# Designing a minibinder for a Methanobacteriales DNA gyrase inhibitor

Target, the DNA gyrase inhibitor: MKIEIKTIPQYQAAFLPIIGSYQQIPETLGKVVGWLMAKNVEIQMPVYGVYYNSPMEVSEEELEWEVGAAFIGELKAEDDIKIKNIPQHEAVSAVFKGPYGEAASVYMDLIQYASKEGYEIAGPVLESYLNSPDEVPESELLTEVQFPVVKK

Starting binder, 93 residues: MTEEERIEIVVRELSRAFSNNKIDVSEETIEEGARIFFEENEDEYEDLSEDEFLFEAIFFIIEYLDENGYIDIEKNPFQFGGIMGGAALLLLQ

Co-folded model of the target and the binder:
């Protein structure tokens, strides 16, 4: 597994912020991606999730998260789907191959690597879904894990 | 912190998270996984903070439960992925 500090160029994303169960993730992501597919835009990576509070601290009805996808084109928010600009920033990143249950060291290794290289974590983890559990077996899952960072 | 205190914290926190996410696994089964985690990682846990230890334990125990048929990650990949990935916020405290 290769860990790197990389520059994330500016991108626009369409996303849905959700309060509630993670069981809604596949339907919610399908809604965002489906909406983008119906527009005249180019869908880009990341296709992603971000968590804003912990399942260890709140009930599933209180979980705060979002899923979304980057795109190239001109769109405005519609219904509950929102648009945001993510400015250029740095992130510590690795691509993990395998079942989600085997990924614990990825998160810890990223944080340790960033600290060793003189960076501070600047926000919550972003998980980029490079493929889907609907498309591949667990051993072939590819997830890019990113923490935004800033130089100390 | 003693081994039994760490196991008690893990069992309590994961049992609560599972109950909150409507995952039906007993405290006794979670404790079984927690004790195995502790035995297999005894040398490593001494350097971990309480949150780091809990984070490692969550991943191990969920995998243990899946391997032994108490849960099925493949049928609910985003639910379990979310529990594990959302738990990463513990590492930012």
């Amino acid at each position: 597994m290769k860990i790197e500090i990389k520059t994330i160029p500016q991108y626009q994303a369409a996303f849905l912020p959700i309060i509630g169960s993670y069981q809604q993730i596949p339907e919610t992501l399908g809604k965002v991606v489906g909406w983008l597919m119906a527009k005249n835009v180019e869908i880009q990576m990341p296709v992603y999730g971000v968590y804003y509070n912990s399942p260890m601290e709140v009930s599933e009805e209180e979980l705060e998260w979002e899923v979304g996808a980057a795109f190239i084109g001109e769109l405005k928010a519609e219904d509950d789907i929102k648009i945001k600009n993510i400015p250029q920033h740095e992130a510590v990143s690795a691509v993990f191959k395998g079942p989600y249950g085997e990924a614990a060291s990825v998160y810890m290794d990223l944080i340790q690597y960033a600290s060793k290289e003189g960076y501070e974590i600047a926000g919550p983890v972003l998980e980029s879904y490079l493929n889907s559990p609907d498309e591949v077996p667990e051993s072939e899952l590819l997830t890019e894990v990113q923490f935004p960072v800033v130089k100390k | 912190m003693t081994e039994e205190e760490r196991i008690e914290i893990v069992v309590r926190e994961l049992s609560r998270a599972f109950s909150n996410n409507k995952i039906d696994v007993s405290e006794e089964t979670i404790e079984e996984g927690a004790r195995i985690f502790f035995e297999e990682n005894e040398d490593e846990y001494e350097d971990l903070s309480e949150d780091e230890f809990l984070f490692e334990a969550i991943f191990f125990i969920i995998e243990y439960l899946d391997e032994n048929g108490y849960i099925d990650i493949e049928k609910n990949p985003f639910q379990f992925g979310g529990i594990m990935g959302g738990a990463a916020l513990l590492l930012l405290q």

The binder's helix 1 lies against the target loop around M56. Helix 3 meets the target helix bearing A104, Y107 and M108, while helix 4 runs across the site from target I25 to I121 and F147.

All structures and binding effects here are computed estimates, untested by experiment. Each trial makes substitutions in the working design, the best binder so far.

## Trial 1

What follows from F55K and L92I?

Prediction: The design ranks about the same, and neither substitution is kept. In helix 3, K55 retains target M108 but loses A104 and Y107. In helix 4, I92 keeps target I121 and trades F147 for I111, plausibly preserving a hydrophobic anchor.

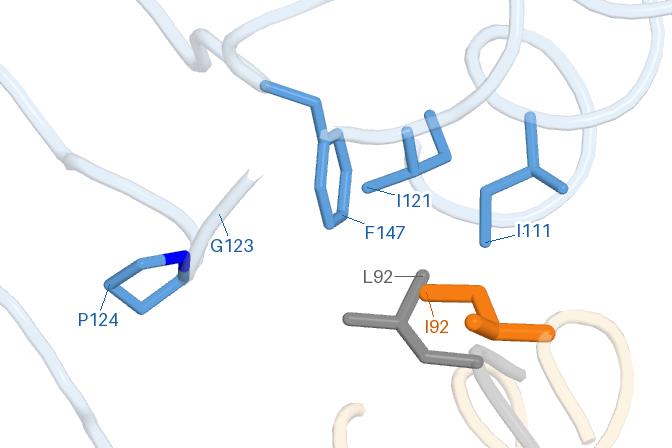
L92I beside target I111, I121 and F147, with the old side chain gray, the new orange and target residues blue. Only one of the repeated predictions is pictured each time, with dashes for its possible hydrogen bonds; the text counts only contacts that most of the models share.

## Trial 2

How do F78W and Q79N fare in helix 4?

Prediction: The pair is predicted to bind worse. W78 preserves phenylalanine's packing against target I25, P26, Y129 and P133. The shorter N79 still touches target Q23 but loses glutamine's hydrogen bond, a possible cause.

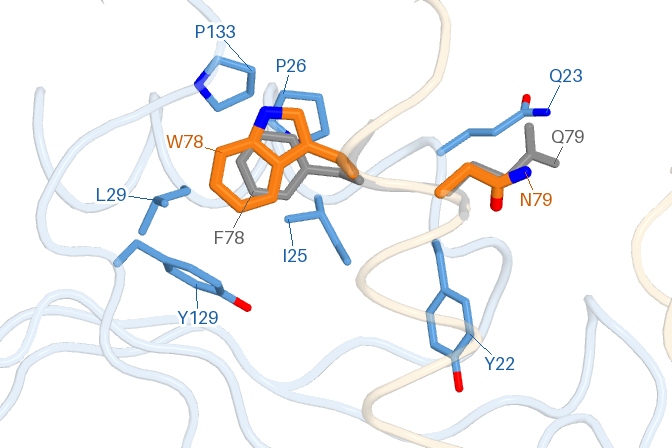
F78W and Q79N near target Q23, I25, P26, Y129 and P133.

## Trial 3

What is the effect of N20L with I83V?

Prediction: Predicted binding is much weaker. L20, in helix 1, still touches target S59, but its side chain cannot hydrogen-bond. The smaller V83, in helix 4, keeps target Y22 and loses P55. Either change could be responsible.

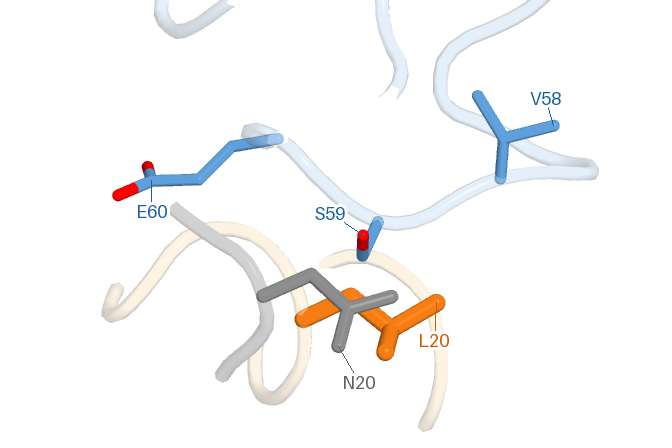
N20L beside target V58, S59 and E60.

## Trial 4

Do E63R and F78H change the ranking?

Prediction: It stays about level, so the working design stands. R63, in helix 3, replaces a like-charge encounter with target E102 by packing. H78 holds target I25 and P26 but loses Y129 and P133. Gain and loss may cancel.

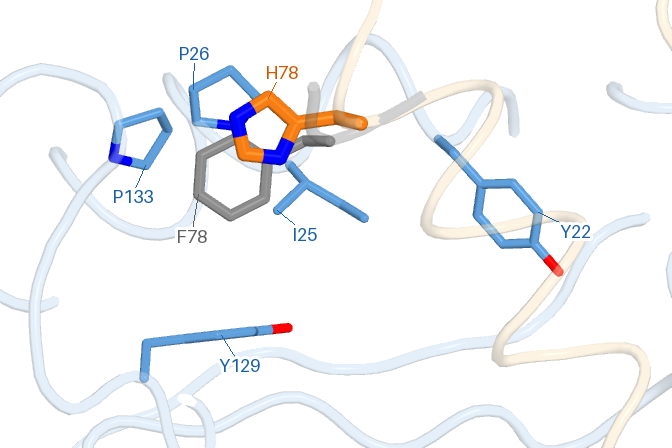
F78H among target I25, P26, Y129 and P133.

## Trial 5

What happens with E13Y and F78L?

Prediction: The design ranks far worse. E13, in helix 1, only grazed target M56, whereas F78 packed extensively. Losing that aromatic ring may matter, but the new complex is too uncertain for its contacts to explain anything.

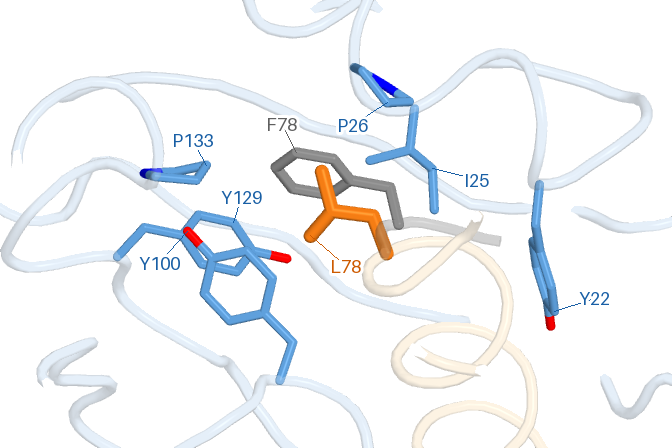
F78L with target I25, P26, Y129 and P133.

## Trial 6

How does the binder respond to R16I and E52Q?

Prediction: These substitutions are expected to hurt. Q52, in helix 3, touches target M108 as glutamate did. In helix 1, I16 gives up arginine's hydrogen bond to the target M56 backbone and finds no lasting contact, making it the likelier culprit.

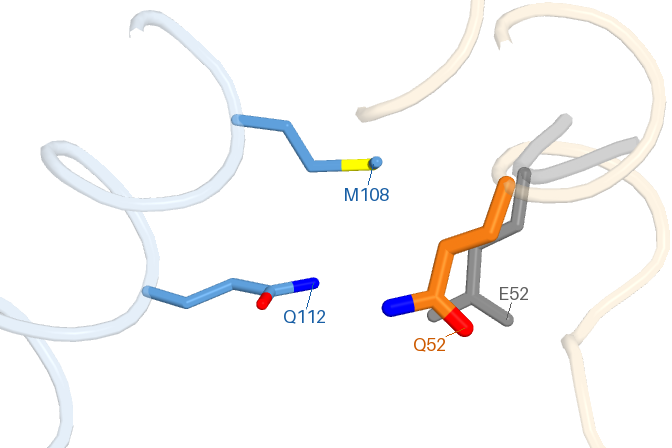
E52Q near target M108 and Q112, with the old binder superimposed on the new pose.

## Trial 7

What do E13L and E52K bring?

Prediction: They are predicted to diminish binding. L13 now packs against target M56, K52 retains target M108, and binder N20 gains hydrogen bonds to the target backbone. These seemingly favorable contacts leave the decline unexplained.

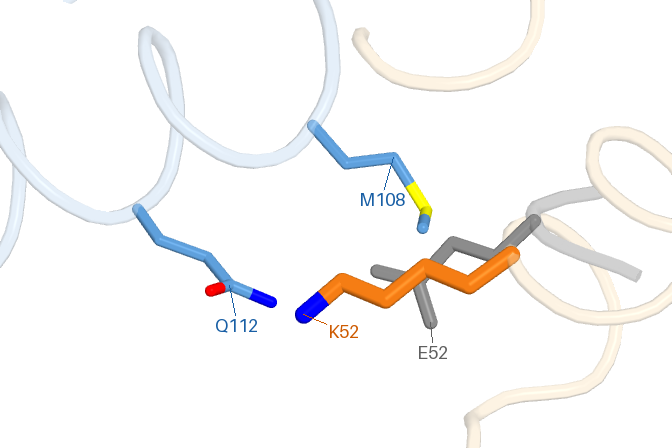
E52K beside target M108 and Q112.

## Trial 8

How does helix 4 take M84V and G86F?

Prediction: The variant is predicted to bind far worse. V84 touches target A104 instead of methionine's partners, Y100 and G101. G86 lay close to target Y22, Y51 and N53–P55, while F86 packs only on S54. Lost reach or added crowding may be to blame.

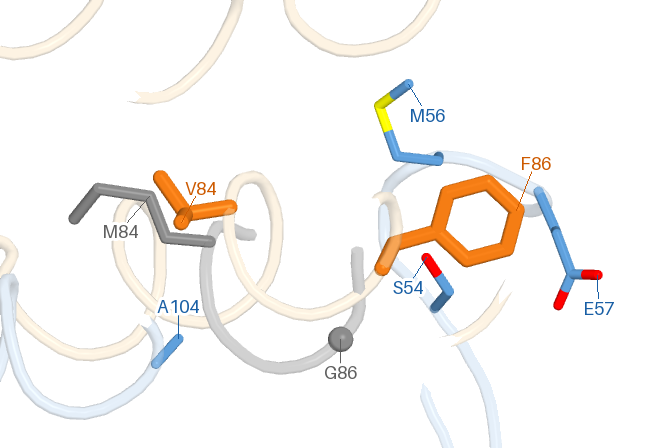
G86F and M84V near target S54, M56, E57 and A104, with the old binder superimposed on the new pose.

## Trial 9

Where do E13D and L92A leave the design?

Prediction: It ranks much worse. D13, like glutamate, merely brushes target M56. A92 loses target I121 and F147 and scarcely reaches I111, suggesting that this hydrophobic patch needs a larger side chain.

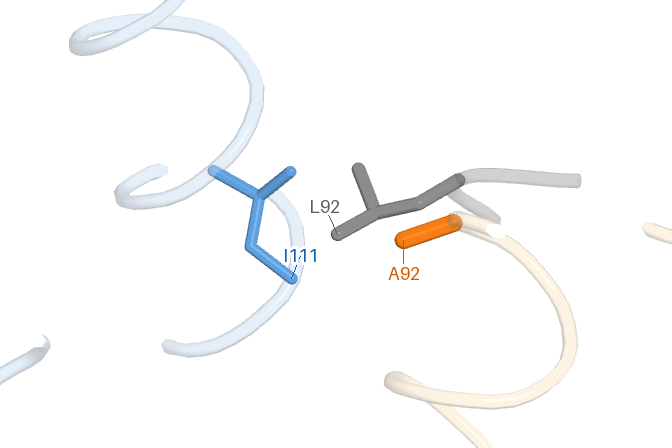
L92A near target I111, with the old binder superimposed on the new pose.

## Trial 10

What comes of K22P and F78Y?

Prediction: Predicted binding is weaker. Y78 keeps phenylalanine's contacts and adds target L29. In the loop after helix 1, P22 touches target Q23 but forfeits lysine's salt bridge to target E60, which may outweigh the added packing.

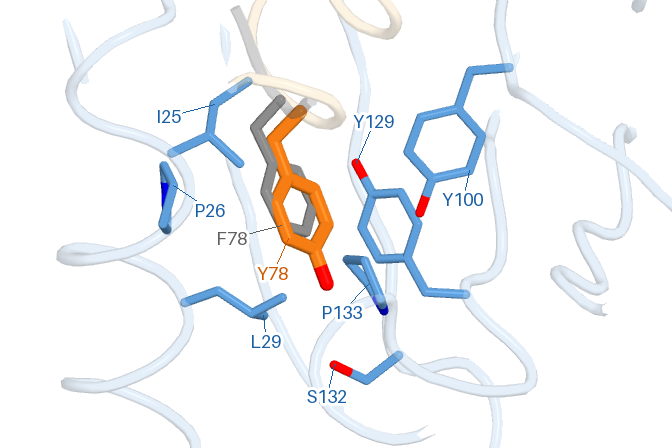
F78Y among target I25, P26, L29, Y129 and P133.

## Trial 11

How do N20Y and I58E compare with the working design?

Prediction: Together they are expected to hurt greatly. Y20 extends its packing from target S59 to M56–S59 and gains a backbone hydrogen bond with E60. In helix 3, E58 puts a charge against target M56 where isoleucine offered a nonpolar partner, possibly a costly mismatch.

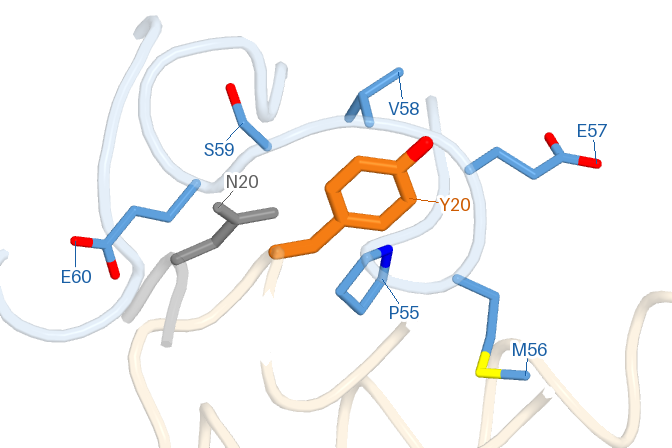
N20Y along target P55 to E60.

## Trial 12

What results from E13D and A17F in helix 1?

Prediction: The ranking is essentially unchanged, and neither is adopted. F17 adds target P55 to alanine's M56 contact, but binder R16 loses its hydrogen bond to the M56 backbone. D13 remains peripheral, and its apparent tolerance here points toward L92A in trial 9.

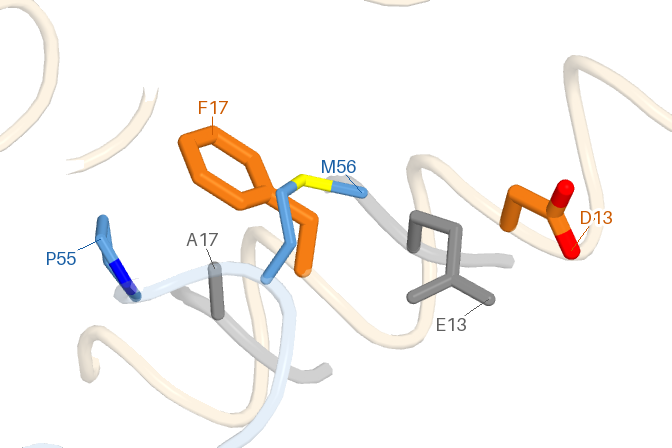
A17F and E13D beside target P55 and M56.

## Trial 13

What do F55Y and A87L do?

Prediction: They are predicted to diminish binding sharply. Y55 keeps target M108 but exchanges packing on A104 and Y107 for a hydrogen bond to the A104 backbone. Position 87, in helix 4, goes from grazing target S54–M56 to packing on M56, while binder I58 loses that contact, suggesting crowding.

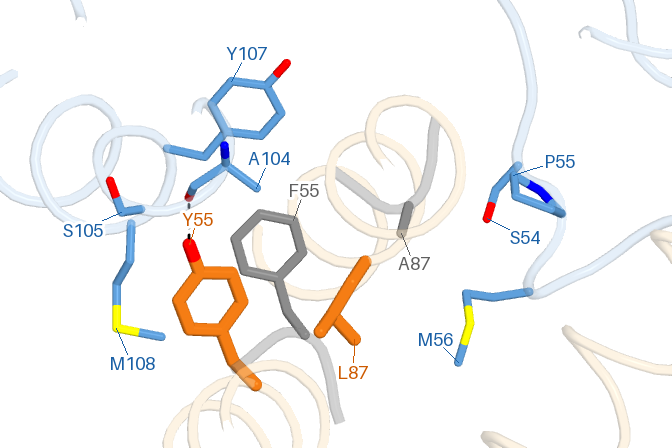
F55Y and A87L near target M56, A104, Y107 and M108.

## Trial 14

How does F78W fare alongside Q79K?

Prediction: The pair is predicted to bind better and enters the working design. W78 retains phenylalanine's four partners. K79 touches target Q23 without the former hydrogen bond and forms a salt bridge with target E60. Trial 2 differs only at position 79, so lysine outperforms asparagine here, probably through charge and reach. Tryptophan's own contribution is unresolved.

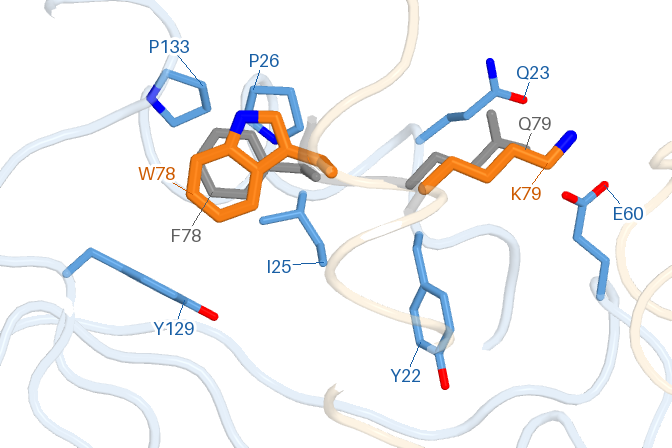
F78W and Q79K near target Q23, I25, P26, E60, Y129 and P133.

## Trial 15

What is the outcome of I58L and G81R?

Prediction: The pair is predicted to boost binding, and both are kept. L58 preserves nonpolar packing on target M56. In helix 4, G81 hardly reached target Y51 and Y100; R81 packs on Y100 and Y129, forms a salt bridge with E127 and hydrogen-bonds to T143. Arginine's long chain and charged tip plausibly drive the gain, though it is not tried alone.

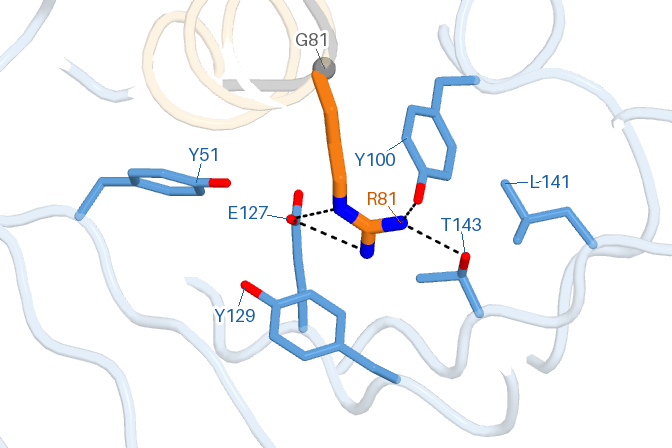
G81R among target Y100, E127, Y129 and T143.

## What this target wants

The best design carries I58L, F78W, Q79K and G81R. It ranks far better than the start, with a confidently modeled interface.

Final binder: MTEEERIEIVVRELSRAFSNNKIDVSEETIEEGARIFFEENEDEYEDLSEDEFLFEALFFIIEYLDENGYIDIEKNPWKFRGIMGGAALLLLQ

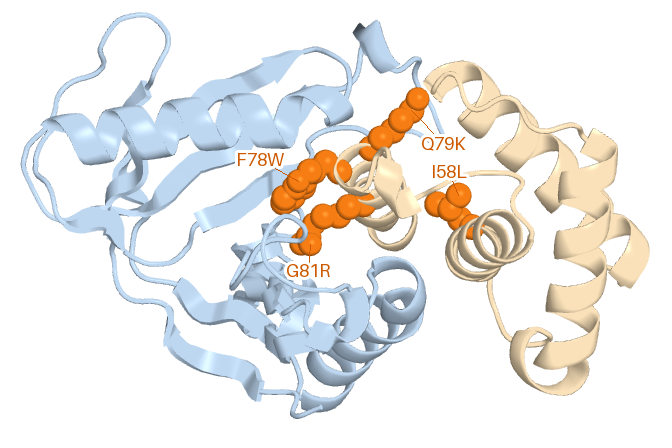
The final complex, with the target pale blue, the binder pale orange and substituted side chains as orange spheres.

Because substitutions come in pairs, individual preferences are inferences. The predictions favor a hydrophobic core on helices 3 and 4: leucine or isoleucine at binder 58 against target M56 and at 92 against target I121, an aromatic ring at 78 against target I25 and P26, and methionine at 84 against target Y100. Binder F59, L89 and L91 also pack extensively but are never varied.

Around that core, the predictions favor long, positive binder side chains: R81 toward target E127, R16 toward the target M56 backbone, and K22 and K79 near target E60, although K79's salt bridge is absent from the final model. They argue against shrinking binder 83, 84 or 92, enlarging 86 or 87, replacing N20 with leucine or tyrosine, and placing a negative charge at 58.